Q: The target is a bacterial cell wall hydrolase SleB domain-containing protein: MMSFIEGVLWLTLNIYHEARSEPQIGKLAVAHVTLNRALEKNQSVEEVVTAPYQFSWTFTKNSYLPREPEAFKECFRTALKAMISPDFTNGATYYHRKDIHPAWADSLTYVAQWGDHKFYRR

The starting binder is a nanobody: QVQLVESGGGLVQAGGSLRLSCAASGFTGSITIMHWYRQAPGKEREWVAAIEAESGSAHYADSVKGRFTISRDNAKNTVYLQMNSLKPEDTAVYYCNVLIEYSLVNFGAYWGQGTQVTVSS

Where do they meet?

A: Every structure and outcome here is computed, and no binder has been made or tested. Numbering runs sequentially along each chain, without an antibody scheme.

The binder's CDR3 loop lies along a target helix bearing positively charged K73, R77 and K81 and hydrophobic F76, L80 and I84. Binder H35, Y37, W47, N97 and W111 gather around P86 and F88 in the following target loop. Binder I33 and E52 meet another target helix around Q24 and I25.

Q: The first round is A109S, in CDR3, where the alanine touches target I84. What happens?

A: The variant scores above the start and becomes the running best. Serine keeps that contact, and binder F107 now reaches target I84 too. A small polar side chain may suit this spot, where the helix gives way to a loop.

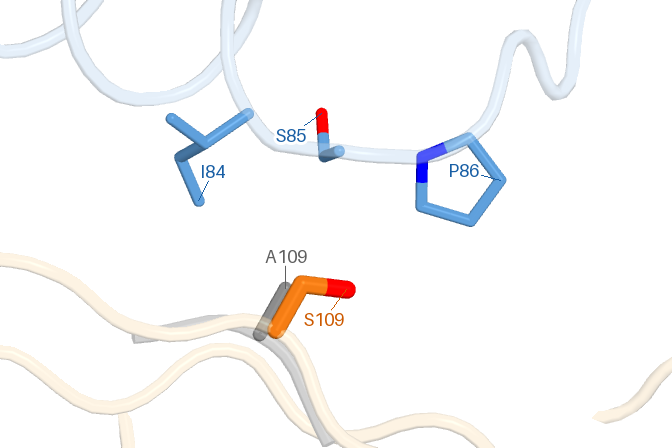
A109S beside target I84, S85 and P86, with the old side chain gray, the new one orange and target residues blue. The close-ups each come from a single predicted structure, whose polar contacts are dashed; a bond that most other predictions lack is treated as absent in the text.

Q: What about L104F/V105I? In CDR3, L104 rests against target K73 and R77, and V105 against target F76 and L80.

A: The modelled interface improves, and both mutations carry forward. Both positions keep their partners, and F104 adds a backbone hydrogen bond to target R77. Binder H59 gains target W114 and binder D62 gains target Y110, while binder T32 leaves target K81. The larger side chains may cover the helix better, though neither can be credited alone.

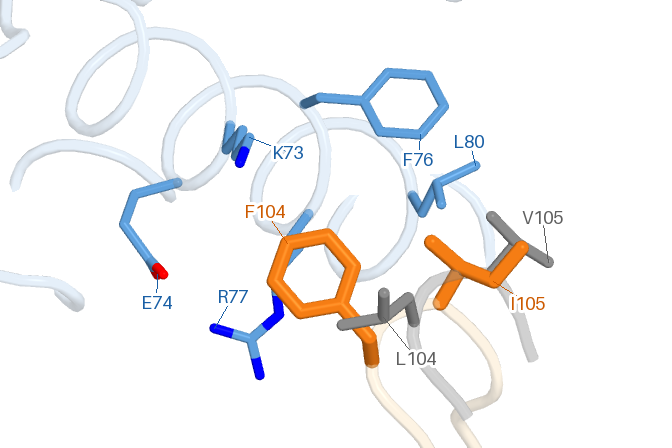
L104F/V105I with target K73, F76, R77 and L80.

Q: Y102F/S103G changes two CDR3 residues that have no consistent contact with the target. How does it fare?

A: It is predicted to bind more tightly and becomes the running best. F102 still has no lasting partner, and G103 only grazes target R77. However, binder E101 adds a salt bridge to target K81, and binder I33 reaches target Q24. The benefit may be indirect, through a change in how the loop bends.

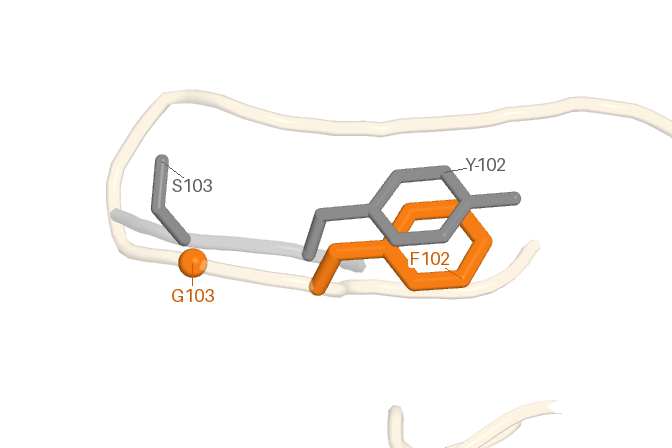
Y102F/S103G, with no target residue near enough to draw.

Q: And I33Y/L99F? I33 in CDR1 touches target Q24 and I25, while L99 in CDR3 meets target K81.

A: It scores far below the running best and is dropped. Y33 keeps its partners and hydrogen-bonds to the backbone of target I25, and F99 adds target I84. Yet binder E52, I105 and F107 lose contact with target I25, F76 and R77, respectively. The added bulk may displace neighbors that already fit.

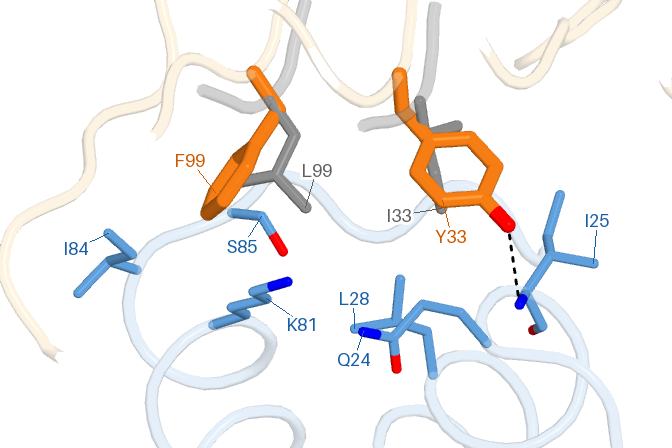
I33Y/L99F with target Q24, I25, K81 and I84.

Q: L99N/S109L replaces the leucine against target K81 and the serine that now touches target I84 and S85. What follows?

A: The modelled interface deteriorates sharply, so neither is kept. N99 leaves target K81 and only brushes target Q24, while L109 retains the serine's partners. Binder T32 gains a hydrogen bond to target Q24, but binder N97 loses target P86 and binder I105 loses target F76. Lost hydrophobic contact at 99 and crowding at 109 could both contribute.

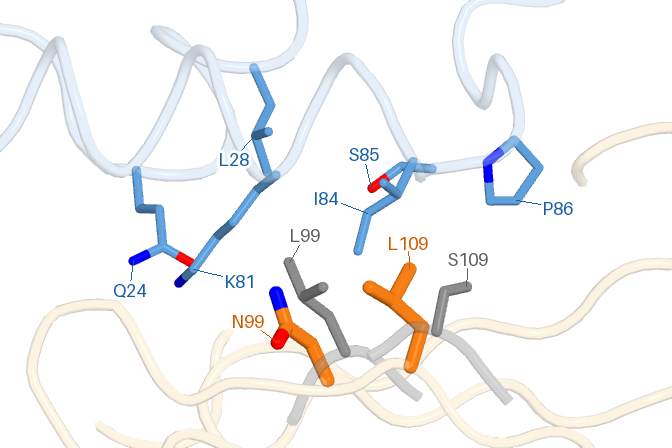
L99N/S109L with target Q24, K81, I84 and S85.

Q: What does E101W/S109T do? Binder E101 forms salt bridges with target R77 and K81, and S109 lies against target I84 and S85.

A: It heavily underperforms in silico and is set aside. The binder cannot be placed reliably, so its new contacts are unknown. Removing the negative charge between two positive side chains is a plausible cause, but the threonine may contribute.

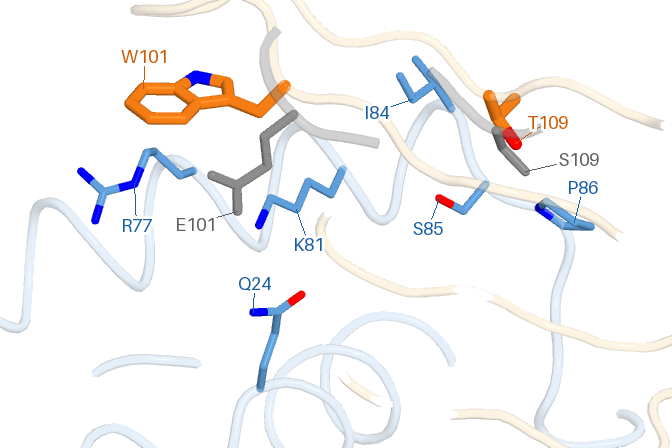
E101W/S109T with target R77, K81, I84 and S85.

Q: Next is E52D/F104L. E52 in CDR2 touches target I25, and F104 contacts target K73 and R77.

A: It scores about level with the running best, which stays. D52 hydrogen-bonds to target Q24. L104 keeps target R77, backbone hydrogen bond included, but loses K73, and binder E101 loses its bridge to target K81. Phenylalanine may be dispensable at 104, or the two mutations may offset each other.

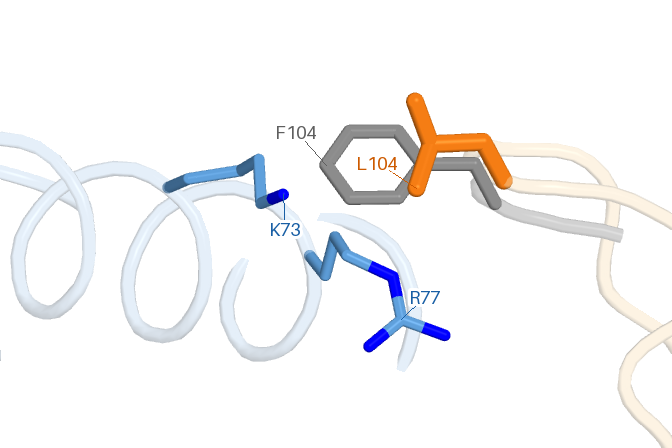
F104L with target K73 and R77.

Q: How about I33V/N97D? I33 meets target Q24 and I25, and N97 in CDR3 meets target P86.

A: This pair is predicted to bind more weakly and is not retained. V33 loses target I25 while D97 keeps target P86, and binder E52 gains hydrogen bonds to the backbone of target Q24 and I25. Valine may be too short, or a charge may be poorly accommodated beside the nonpolar proline.

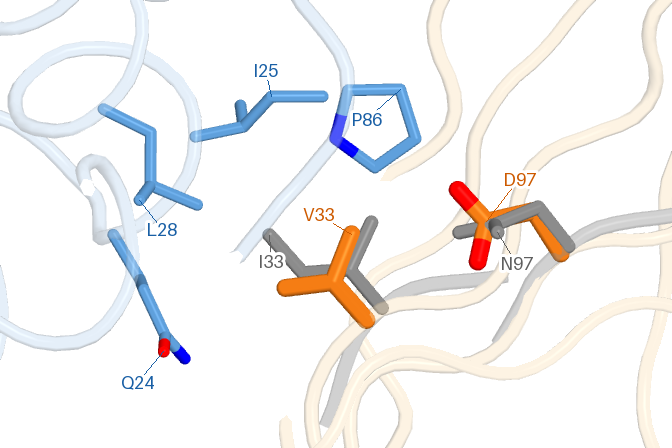
I33V/N97D with target Q24, I25 and P86.

Q: What happens with S109D alone, at the contact with target I84 and S85?

A: It scores far below the running best, so serine stays. D109 touches target S85 and P86 but leaves I84, and binder N97 loses target P86. A carboxylate is costly to shield from water, which may explain why it suits this spot less than a neutral hydroxyl.

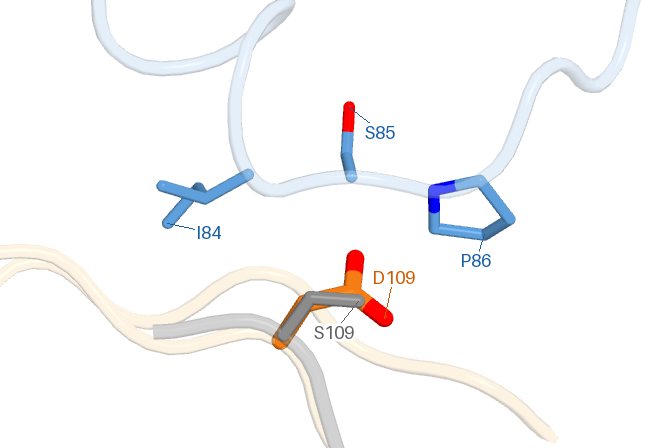
S109D with target I84, S85 and P86.

Q: And L99K, where the leucine lies against target K81?

A: Predicted binding is much weaker, and leucine stays. No dependable binding arrangement emerges. Leucine probably rests on the hydrocarbon stretch of the target's lysine, whereas another lysine would bring like charges together.

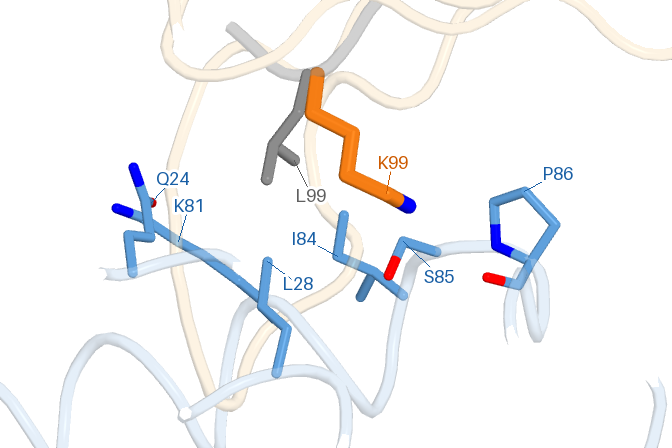
L99K laid onto the earlier design's pose, with target Q24, L28, K81 and I84.

Q: H59I/E101D changes a CDR2 histidine touching target I25 and W114, plus the glutamate bridging target R77 and K81. What is the result?

A: The modelled interface deteriorates greatly, and the pair is dropped. D101 keeps both salt bridges, but the binder shifts. I59 now meets target T89, N90, V111 and W114. Despite some other new contacts, binder I33 loses target Q24 and I25, and binder Y37 loses target F88. The shift probably costs more than it gains, and either mutation could drive it.

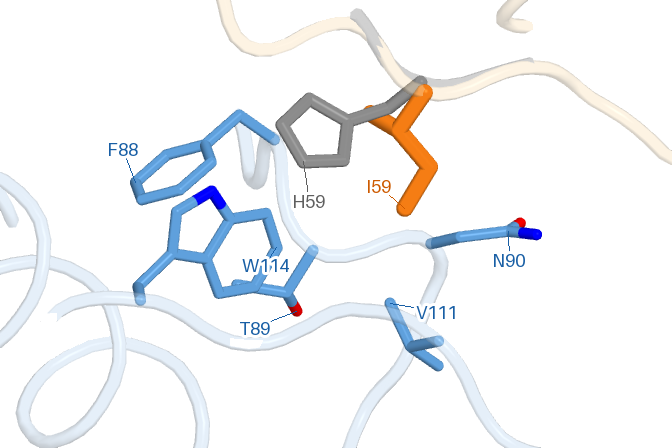
H59I, with the old binder laid onto the new pose, near target T89, N90, V111 and W114.

Q: What of I33V/S109A? The isoleucine contacts target Q24 and I25, and the serine target I84 and S85.

A: It underperforms in silico, leaving the running best unchanged. V33 again loses target I25, A109 only skims the serine's partners, and binder E101 loses its bridge to target K81. Both smaller side chains may fit more loosely, consistent with the first round's preference for serine.

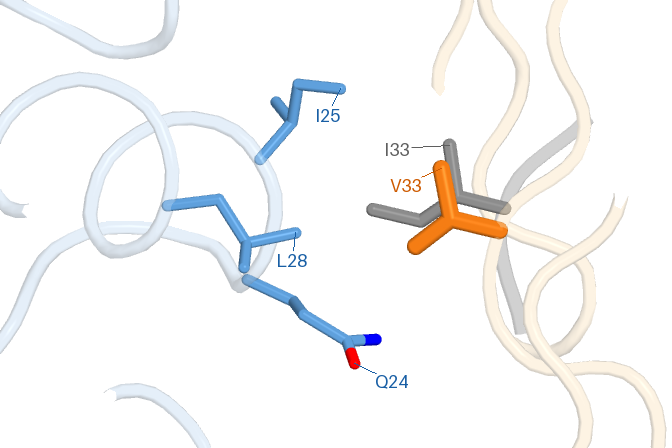
I33V with target Q24, I25 and L28.

Q: G108S changes a CDR3 glycine in faint contact with target I84. How does it compare?

A: It scores below the running best and is not kept. Serine makes the same faint contact, while binder E101 loses its bridge to target K81. Glycine may allow a backbone shape that helps position the rest of the loop.

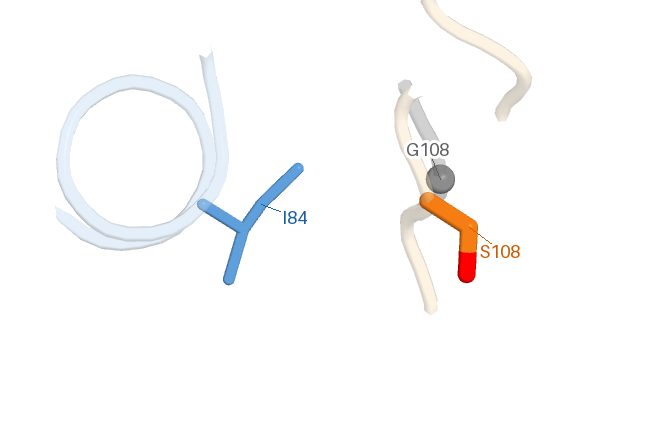
G108S with target I84.

Q: And F107Y? This CDR3 ring lies across target R77, L80 and K81.

A: The variant is predicted to bind more weakly, so phenylalanine stays. Y107 keeps target L80 and K81 but trades R77 for I84, and several contacts rearrange elsewhere. Accommodating the hydroxyl may nudge the ring out of its favored position.

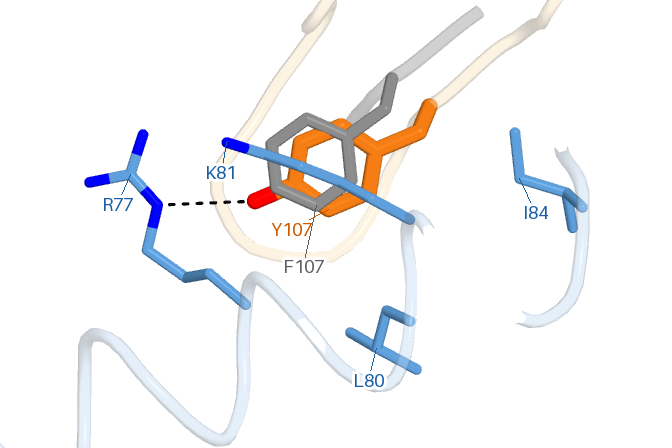
F107Y with target R77, L80, K81 and I84.

Q: What about F104M/S109L? F104 meets target K73 and R77, and S109 target I84 and S85.

A: The modelled interface deteriorates, and neither carries forward. M104 preserves the phenylalanine's contacts. L109 extends to target P86, which binder N97 loses, while binder Y37 and D62 lose target F88 and Y110, respectively. N97 also lost that contact in the other rounds with leucine or aspartate at 109, which suggests crowding.

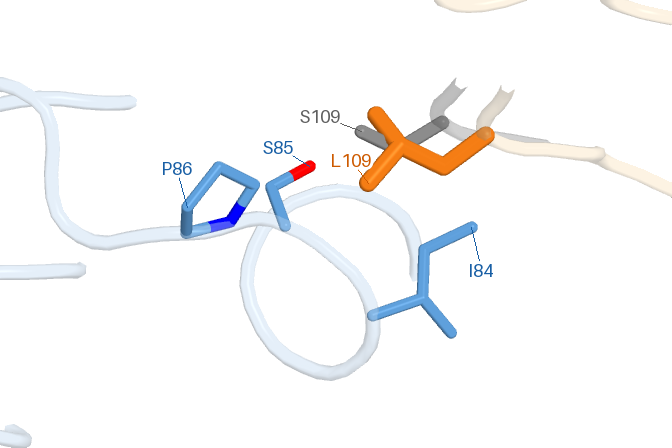
S109L with target I84, S85 and P86.

Q: How does N97I/G103L do? N97 touches target P86, and G103 just grazes target R77.

A: It underperforms by a wide margin in silico and is dropped. I97 keeps target P86, and L103 finds no stable partner. Binder E101 loses its bridge to target K81, and binder D62 loses target Y110. Replacing glycine may restrict the loop, or position 97 may need its polar amide; the contacts do not settle which.

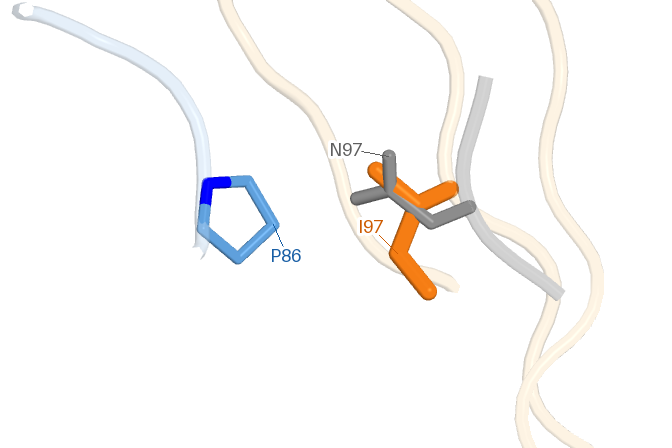
N97I with target P86.

Q: Which design is best overall?

A: The one carrying Y102F/S103G/L104F/V105I/A109S, which scores far above the start and has a confidently predicted interface: QVQLVESGGGLVQAGGSLRLSCAASGFTGSITIMHWYRQAPGKEREWVAAIEAESGSAHYADSVKGRFTISRDNAKNTVYLQMNSLKPEDTAVYYCNVLIEFGFINFGSYWGQGTQVTVSS

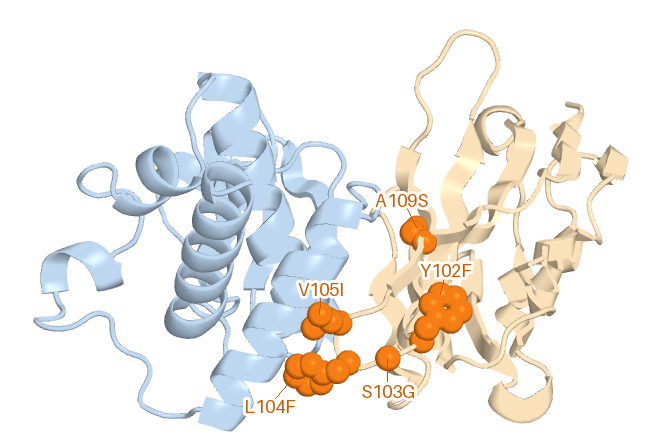
The whole final complex, with the target pale blue, the binder pale orange and side chains that differ from the start as orange spheres.

Q: What does this target want from a binder?

A: Along the target helix from K73 to I84, the predictions favor hydrophobic side chains at binder 99, 104, 105 and 107, with binder E101 bridging target R77 and K81. Position 104 seems to allow leucine, while 107 prefers phenylalanine to tyrosine. They also favor a small, neutral serine at 109 and glycine at 108, and possibly at 103.

Elsewhere, the favored design keeps binder H35, Y37, W47, N97 and W111 around target P86 and F88, and binder I33, E52 and H59 against target I25.

The predictions argue against positive charge at binder 99 and negative charge at 109. Paired mutations, which are less conclusive, also warn against resizing 33, enlarging 109 or replacing N97 or E101. A new contact is no sign of progress if the binder gives up established ones to make it.